An arginine on one strand of the target, a single-stranded DNA-binding protein from Anaerocolumna, is touched by both chains of the starting antibody Fv. Its side chain offers a hydrocarbon stem to pack against and a positive tip for hydrogen bonds. All structures and binding effects here are computed, not measured, and may be mistaken.

Target: MNKAVLMGRLTRNPVVRVSTKGLPFAGFTLAVIRRIENNGEEETDYIKCITFDKQAEFAKKYIKQGSKILVVGRMQNYSYIGNNGQSILGLQIIVEEVEFAESKVR

Starting Fv: VH: EVQLVESGGGVVQPGGSLRLSCAASGFTSIYDAMSWIRQAPGKGLEWVSGILVYPDIIYYRDSVKGRFTISRDNSRKTLYLQMNSLRAEDTAVYYCARADPDDWFTFIAHYWGQGTTVTVSS VL: DIVMTQTPLSLPVTPGEPASISCRSNQDSLESNGNNDVEWYLQKPGQSPRLLIYKTSDRYSGVPDRFSGSGAGTDFTLRISRVEAEDVGVYYCMQQGETSFTFGQGTKVDIK

In silico complex, binder last:
Amino acid sequence: MNKAVLMGRLTRNPVVRVSTKGLPFAGFTLAVIRRIENNGEEETDYIKCITFDKQAEFAKKYIKQGSKILVVGRMQNYSYIGNNGQSILGLQIIVEEVEFAESKVR
Amino acid sequence: EVQLVESGGGVVQPGGSLRLSCAASGFTSIYDAMSWIRQAPGKGLEWVSGILVYPDIIYYRDSVKGRFTISRDNSRKTLYLQMNSLRAEDTAVYYCARADPDDWFTFIAHYWGQGTTVTVSS
Amino acid sequence: DIVMTQTPLSLPVTPGEPASISCRSNQDSLESNGNNDVEWYLQKPGQSPRLLIYKTSDRYSGVPDRFSGSGAGTDFTLRISRVEAEDVGVYYCMQQGETSFTFGQGTKVDIK
């Protein structure tokens, strides 16, 4: 079982692309607040998310910087070689479900 | 350290073909976007083509569609540009470029090679 | 297609003085959601280009803080707060749309 449930706000508008086979996808970063202490101090986790197909169309049309959304998906590793030649390991979420996490004002 | 080294440039007649290679030291990632950018003598930069293996993305500038094919080695150590039906306007220095994965499916050129020269003349 | 128009095309500068380069697109086709993602590159004489600014305003690693980028919509600016002799070369902006990737024509910066 590989499942993640996240709620947070987009740091920037989604980046939308189309694959060679016509599949739309969109990437964005969620700022997810982590409650570490009761004294009002908070830490923020920045979680990389990728959407495909219907979820990418939703992202393109309806979410933007500052939107608060709920994401359900799976975790996926990635790696690359950084500027100094070092291996960098990260995690991203492959989004399976996305929806607004607060009421629309309109 | 990331290094990009292009090769395969040369002189060719119109209608001819060349295959450019870009050897990338130290990387094997399917997440790196890579591209070819060219510069005609005395002219500005022109984006030619880009590839990302995951997600599957390949783009070409309109003027090279159907003539040029971008590809990557299965080991992901080498980027290629197969150039067919070459024209005089394809004469340029061709640069290999690579983006870090954290820049969200963009073809930002964080790293540049030294370039390889293609000359198309009769 | 997106067309990126740089102004000026030639910019003579005096060391120690500020300099500014404008880049304007003919349309905002990057995103329906309005991301302002423009890169700036510098090509020094006899060298490959190198990245200065990405995401309109973020300096790439190793780029001096005298370089700054700003902009929104279709209008973008690269500023050099105090030009140094090593800053000579040709500056290019670039915008990425969904399927279109376009450089400006370049701005040649030279010492007066």

HC and LC mark heavy- and light-chain residues, numbered sequentially along each chain. Unmarked residues belong to the target, including that arginine, Arg17. Initially, HC CDR-H3 lies against the strands carrying Phe25 and Ile50, CDR-H1 meets the strand carrying Tyr78 and Tyr80, and the LC reaches Arg12, Asn13 and Lys60. The starting design is the first running best.

## Variant 1: HC 31, LC 33 and 98

With arginine in place of HC Tyr31, tyrosine in place of LC Asn33 and aspartate in place of LC Glu98, predicted binding is about the same. HC Arg31 still packs against Tyr78 but hydrogen-bonds to Gln92 instead of Asn77. Both LC positions leave Lys60, giving up a salt bridge, and engage Arg17. Gains and losses may cancel, and the running best stands.

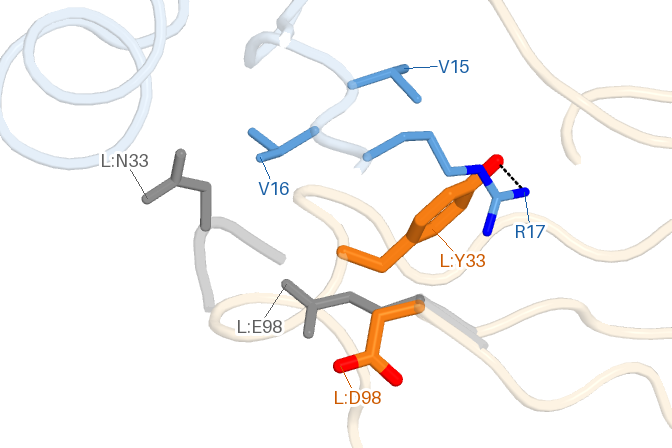
LC Tyr33 and LC Asp98 near Val15, Val16 and Arg17, with old side chains gray, new ones orange and target residues blue. These views use one predicted model apiece and draw its polar contacts as dashes; the text counts only contacts that most of the models share.

## Variant 2: HC 57 and 100, LC 101

Methionine in place of HC Ile57, glycine in place of HC Asp100 and serine in place of LC Phe101 make the modelled interaction weaker. HC Met57 keeps Phe25 but exchanges Arg17 for Ser19. The two smaller residues lose their packing against Tyr80 and Arg17, respectively, and the pose shifts. Stripping away contact surface plausibly explains the decline.

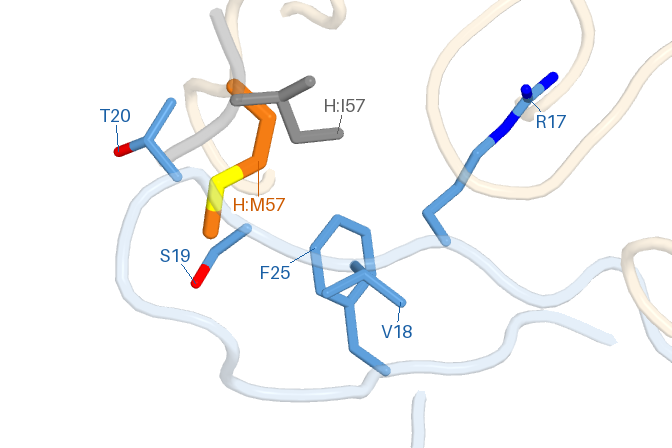
Methionine in place of HC Ile57, near Arg17, Ser19 and Phe25.

## Variant 3: LC 31

Aspartate in place of LC Glu31 leaves the modelled interaction essentially unchanged. Neither acid makes a lasting target contact, so shortening this CDR-L1 side chain seems to matter little. Some HC contacts rearrange, and the mutation is not kept.

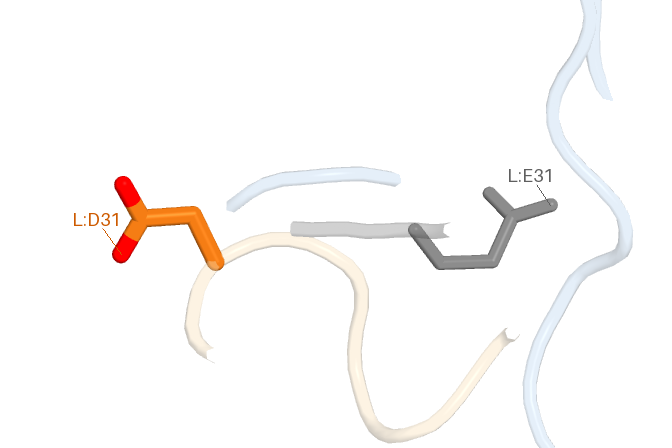
Aspartate in place of LC Glu31, with no target residue close enough to draw.

## Variant 4: HC 54 and 98, LC 35

This variant has threonine in place of HC Tyr54, tyrosine in place of HC Arg98 and phenylalanine in place of LC Asn35, and is predicted to bind worse. Each position loses a hydrogen bond: to Gln76, the Ile81 backbone and the Asn13 backbone, respectively. LC Phe35 packs against Val15, but its ring cannot replace an amide's hydrogen bonding, and the new contact apparently compensates too little.

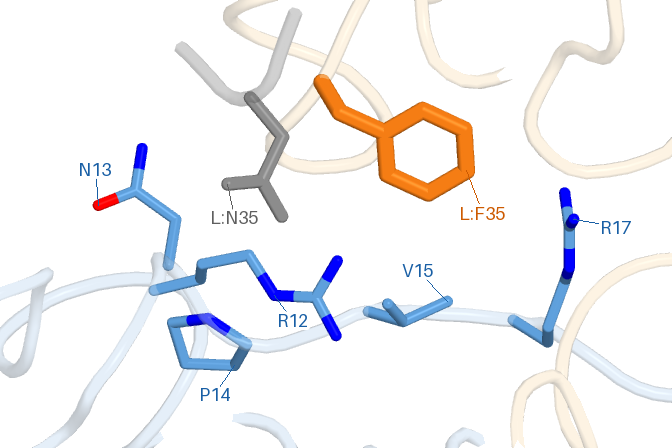
Phenylalanine in place of LC Asn35, near Arg12, Asn13 and Val15.

## Variant 5: HC 111, LC 31 and 33

Histidine in place of HC Tyr111, leucine in place of LC Glu31 and histidine in place of LC Asn33 make little difference to predicted binding. HC His111 only grazes Asn83, where tyrosine packed and hydrogen-bonded, and LC Leu31 brushes Arg17. LC His33 trades hydrogen bonds to the Ala59 and Lys60 backbone for one to Asn13, while packing against Lys60. These contacts look exchangeable, and the starting design remains the running best.

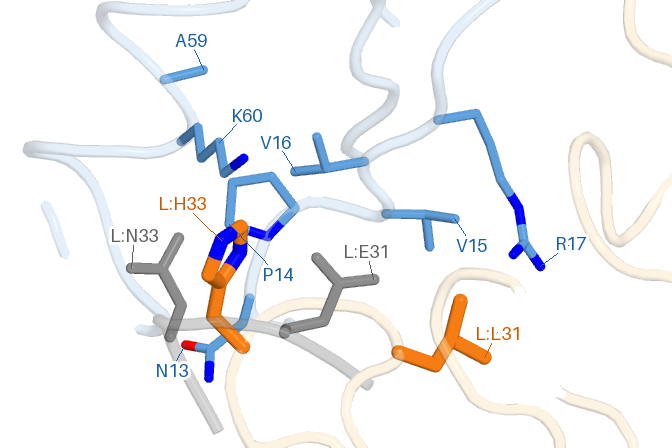
LC His33 and LC Leu31, with Asn13, Arg17, Ala59 and Lys60.

## Variant 6: HC 56

With asparagine in place of HC Asp56, the modelled interaction holds roughly level. The aspartate packed against and hydrogen-bonded to Thr20, whereas the neutral amide finds no stable partner. The pose shifts and new contacts form at Phe25, Tyr78 and Gln92, perhaps offsetting the loss. The mutation is not retained.

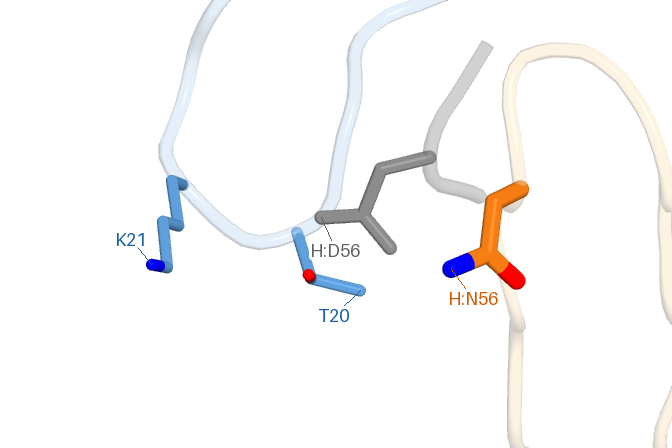
Asparagine in place of HC Asp56, with Thr20 and Lys21.

## Variant 7: HC 57

Leucine in place of HC Ile57 makes the modelled interaction stronger. Both isomers pack against Arg17 and Phe25, and HC Asp56 even loses a backbone hydrogen bond to Thr20, so the contacts do not explain the gain. Leucine branches farther from the backbone and may fit more comfortably. This variant becomes the running best.

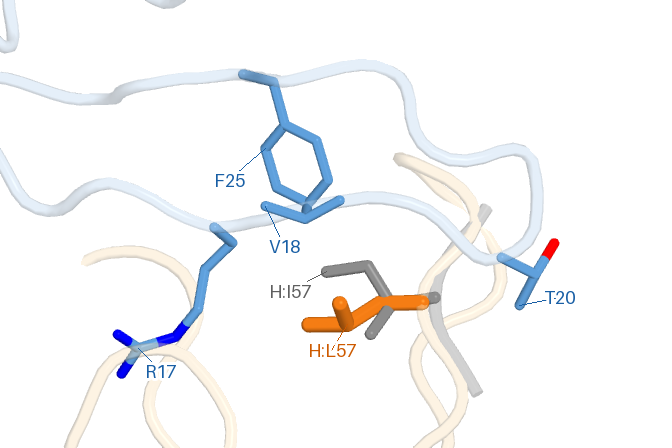
Leucine in place of HC Ile57, beside Arg17 and Phe25.

## Variant 8: HC 28 and 29, LC 31

Given isoleucine in place of HC Thr28, lysine in place of HC Ser29 and aspartate in place of LC Glu31, the Fv is predicted to bind much worse. HC Ser29 hydrogen-bonded to the Ser79 backbone and packed against Tyr80; lysine loses both contacts, and HC Ile28 merely skims that strand. Since the LC mutation was neutral alone, suspicion falls on the two bulkier CDR-H1 residues.

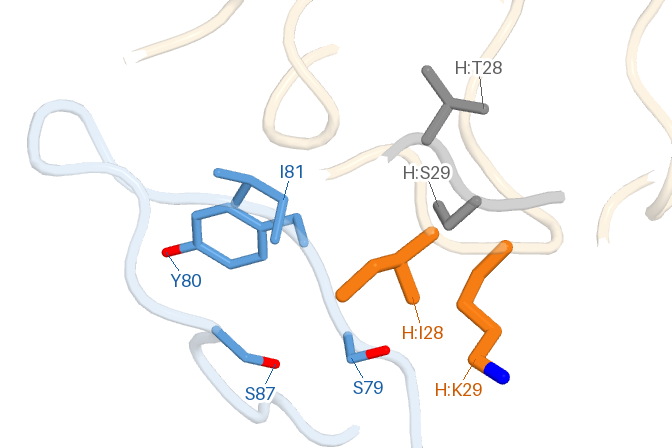
HC Ile28 and HC Lys29, near Ser79, Tyr80 and Ile81.

## Variant 9: HC 55, 59 and 100

Arginine in place of HC Pro55, isoleucine in place of HC Tyr59 and asparagine in place of HC Asp100 yield a variant predicted to bind better. HC Arg55 preserves packing against Phe25 and Phe52, though it approaches the like charge of Arg74. HC Ile59 packs against Val18 and Ser19 instead of Arg17. HC Asn100 meets Tyr80, a contact the aspartate lacked in the running best. Broader packing may explain the gain, and all three mutations carry forward together.

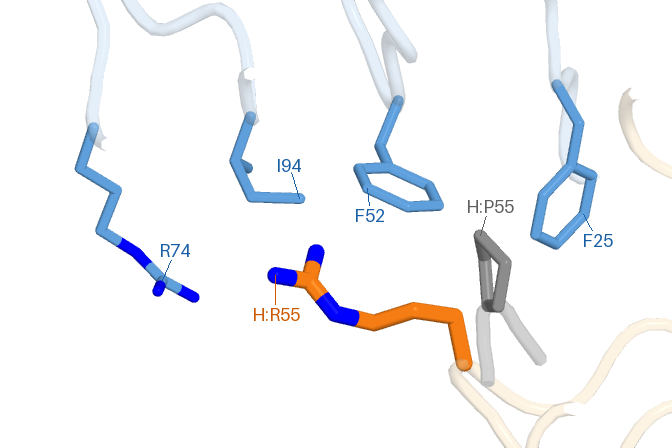
Arginine in place of HC Pro55, with Phe25, Phe52 and Arg74.

## Variant 10: HC 31 and 55, LC 101

The next mutations are asparagine in place of HC Tyr31, leucine in place of HC Arg55 and serine in place of LC Phe101, and the modelled interaction gets weaker. HC Leu55 removes the like-charge pairing and adds Ile50 packing. However, HC Asn31 trades packing against Gln76 and Tyr78 for a hydrogen bond to Gln92, and LC Ser101 again loses Arg17. The missing aromatic rings are a likely cost.

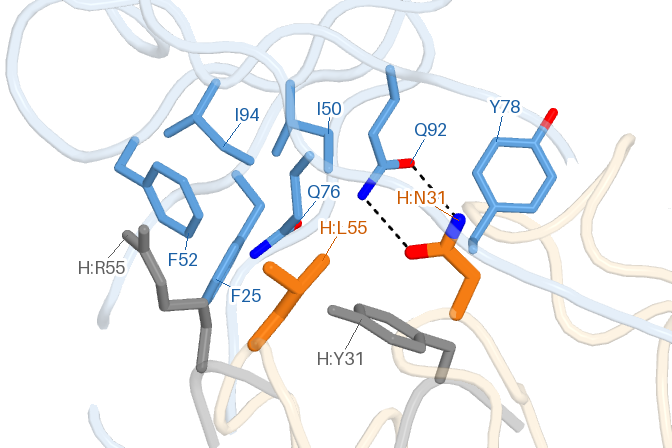
HC Leu55 and HC Asn31, with Phe25, Ile50, Phe52, Tyr78 and Gln92.

## Variant 11: HC 59, LC 34 and 96

With tyrosine in place of HC Ile59, serine in place of LC Gly34 and glutamate in place of LC Gln96, the design is predicted to bind worse. LC Glu96 turns a hydrogen bond to Arg17 into a salt bridge, and LC Ser34 gains a backbone hydrogen bond to Asn13. HC Tyr59 hydrogen-bonds to the Val18 backbone but gives up packing against Val18 and Ser19, which may outweigh the polar gains.

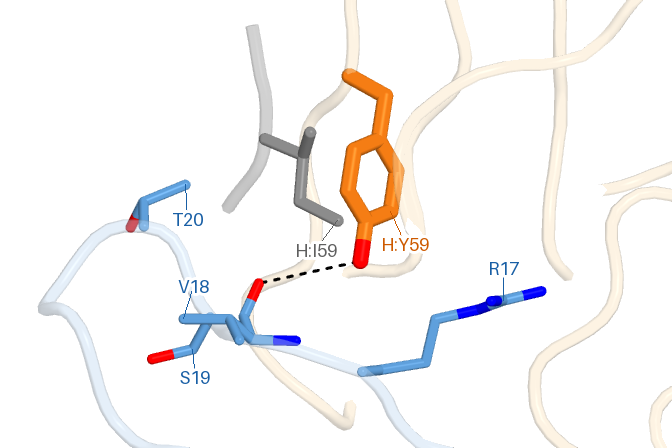
Tyrosine in place of HC Ile59, beside Val18, Ser19 and Thr20.

## Variant 12: HC 57 and 102, LC 33

The modelled interaction gets weaker with proline in place of HC Leu57, asparagine in place of HC Asp102 and glutamine in place of LC Asn33. HC Asn102 preserves the contacts with Lys48 and Tyr80. HC Pro57 keeps Phe25 but loses Arg17 and Ser19, while LC Gln33 loses a backbone hydrogen bond to Asn13. Those two positions are the likelier causes.

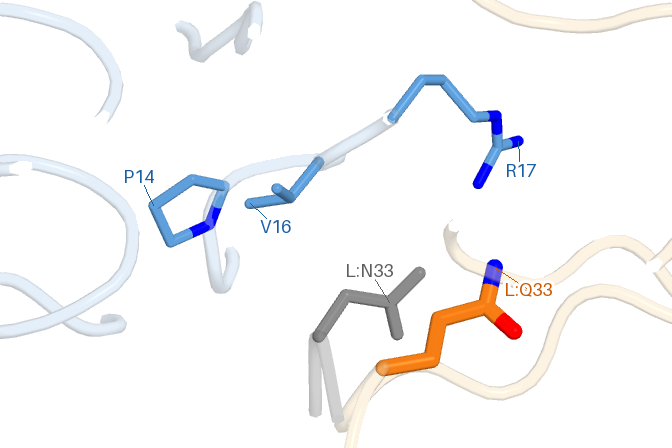
Glutamine in place of LC Asn33, near Pro14, Val16 and Arg17.

## Variant 13: HC 105, LC 34 and 96

Combining proline in place of HC Phe105, glutamine in place of LC Gly34 and glutamate in place of LC Gln96 makes the modelled interaction stronger. Proline has no backbone NH, and the hydrogen bond to Arg17 disappears. It also loses Ile50 and Phe52, but keeps packing against Arg17, Phe25 and Ala26 and adds Val15. LC Gln34 packs against Val16 and hydrogen-bonds through its backbone to Asn13, where glycine made only glancing contact.

LC Glu96 forms the Arg17 salt bridge, but it also did so in weaker variant 11, so that bridge alone is no guarantee. All three mutations enter the running best.

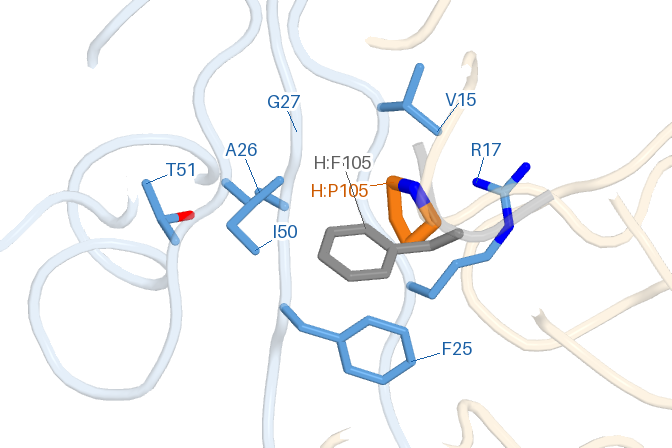
Proline in place of HC Phe105, with Val15, Arg17, Phe25 and Ala26.

## Variant 14: HC 54, LC 97 and 99

Methionine in place of HC Tyr54, tryptophan in place of LC Gly97 and valine in place of LC Thr99 give a design predicted to bind worse. Methionine keeps Phe52 packing but loses tyrosine's hydrogen bond to Arg74. LC Trp97 loses glycine's backbone hydrogen bond to Arg17, and both LC Val99 and neighbouring LC Glu98 lose contacts with Val18. The large indole may displace CDR-L3 from this strand.

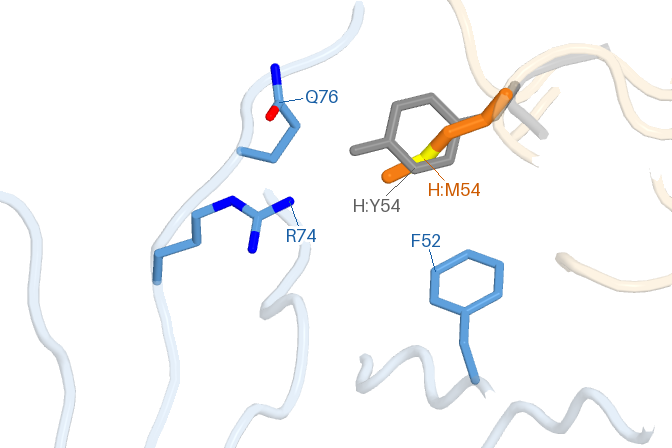
Methionine in place of HC Tyr54, with Phe52, Arg74 and Gln76.

## Variant 15: HC 59 and 102, LC 30

With threonine in place of HC Ile59, phenylalanine in place of HC Asp102 and tyrosine in place of LC Leu30, the modelled interaction gets far weaker. HC Phe102 retains Tyr80 packing and the backbone bond to Lys48, but loses the aspartate's hydrogen bonds to Tyr78 and Tyr80. HC Thr59 loses Val18, and LC position 30 loses its faint touch on Asn13. The missing hydrogen bonds are a plausible cause, though no variant isolates them.

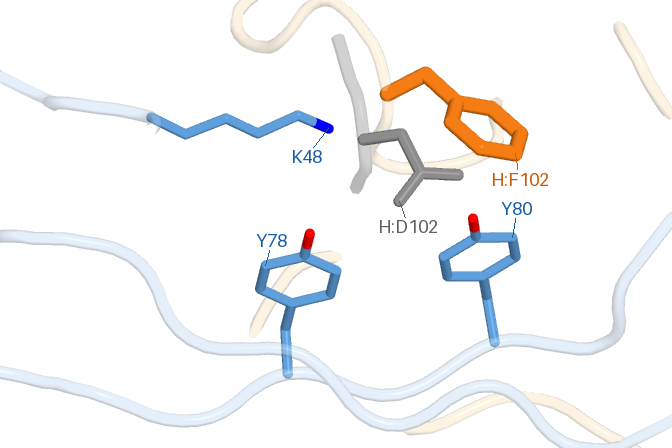
Phenylalanine in place of HC Asp102, with Lys48, Tyr78 and Tyr80.

## Variant 16: HC 101, 104 and 105

Leucine in place of HC Pro101, phenylalanine in place of HC Trp104 and serine in place of HC Pro105 leave the Fv predicted to bind worse. HC Leu101 only brushes Tyr78 and Tyr80, where proline packed. HC Phe104 loses Phe25, Ala26, Ile50 and Phe52 while picking up Phe28 and Lys48, and HC Ser105 keeps only Phe25. HC Asp102 also loses its tyrosine hydrogen bonds, suggesting that removing both prolines and the indole unsettles CDR-H3.

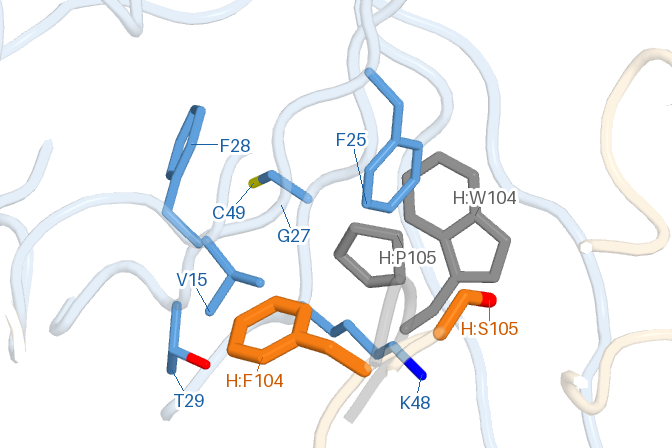
HC Phe104 and HC Ser105, with Val15, Phe25, Gly27, Phe28 and Lys48.

## What the target wants

Variant 13 is the overall best and is predicted to bind far better than the starting design. It carries HC Arg55, Leu57, Ile59, Asn100 and Pro105, with LC Gln34 and Glu96. Its modelled interface is confident, and there HC Arg55 forms a salt bridge with Asp53.

Final Fv: VH: EVQLVESGGGVVQPGGSLRLSCAASGFTSIYDAMSWIRQAPGKGLEWVSGILVYRDLIIYRDSVKGRFTISRDNSRKTLYLQMNSLRAEDTAVYYCARANPDDWPTFIAHYWGQGTTVTVSS VL: DIVMTQTPLSLPVTPGEPASISCRSNQDSLESNQNNDVEWYLQKPGQSPRLLIYKTSDRYSGVPDRFSGSGAGTDFTLRISRVEAEDVGVYYCMQEGETSFTFGQGTKVDIK

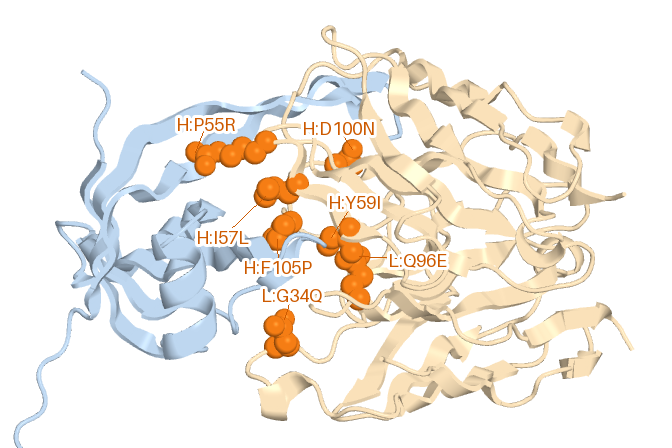
The final complex, with the target pale blue, the binder pale orange and side chains that differ from the start as orange spheres.

The predictions favor nonpolar cover for the surface around Phe25, Ile50 and Phe52, supplied by HC Trp104, Pro105 and Leu57, with HC Ile59 against Val18 and Ser19. Around Arg17, they favor an aromatic at LC 101, an acid at LC 96 and glycine at LC 97. Near Tyr78, Ser79 and Tyr80, they favor small polar residues at HC 28 and 29, proline at HC 101 and a hydrogen-bond acceptor at HC 102. Tyrosine at HC 54 and asparagine at LC 35 supply further hydrogen bonds.

The changes to avoid, by these predictions, are bulk at HC 28, HC 29 or LC 97, smaller replacements for the packing aromatics at HC 104 and LC 101, and nonpolar rings in place of polar contacts. Only HC Leu57 shows a predicted gain in isolation, so the other preferences are inferences from mutations made together.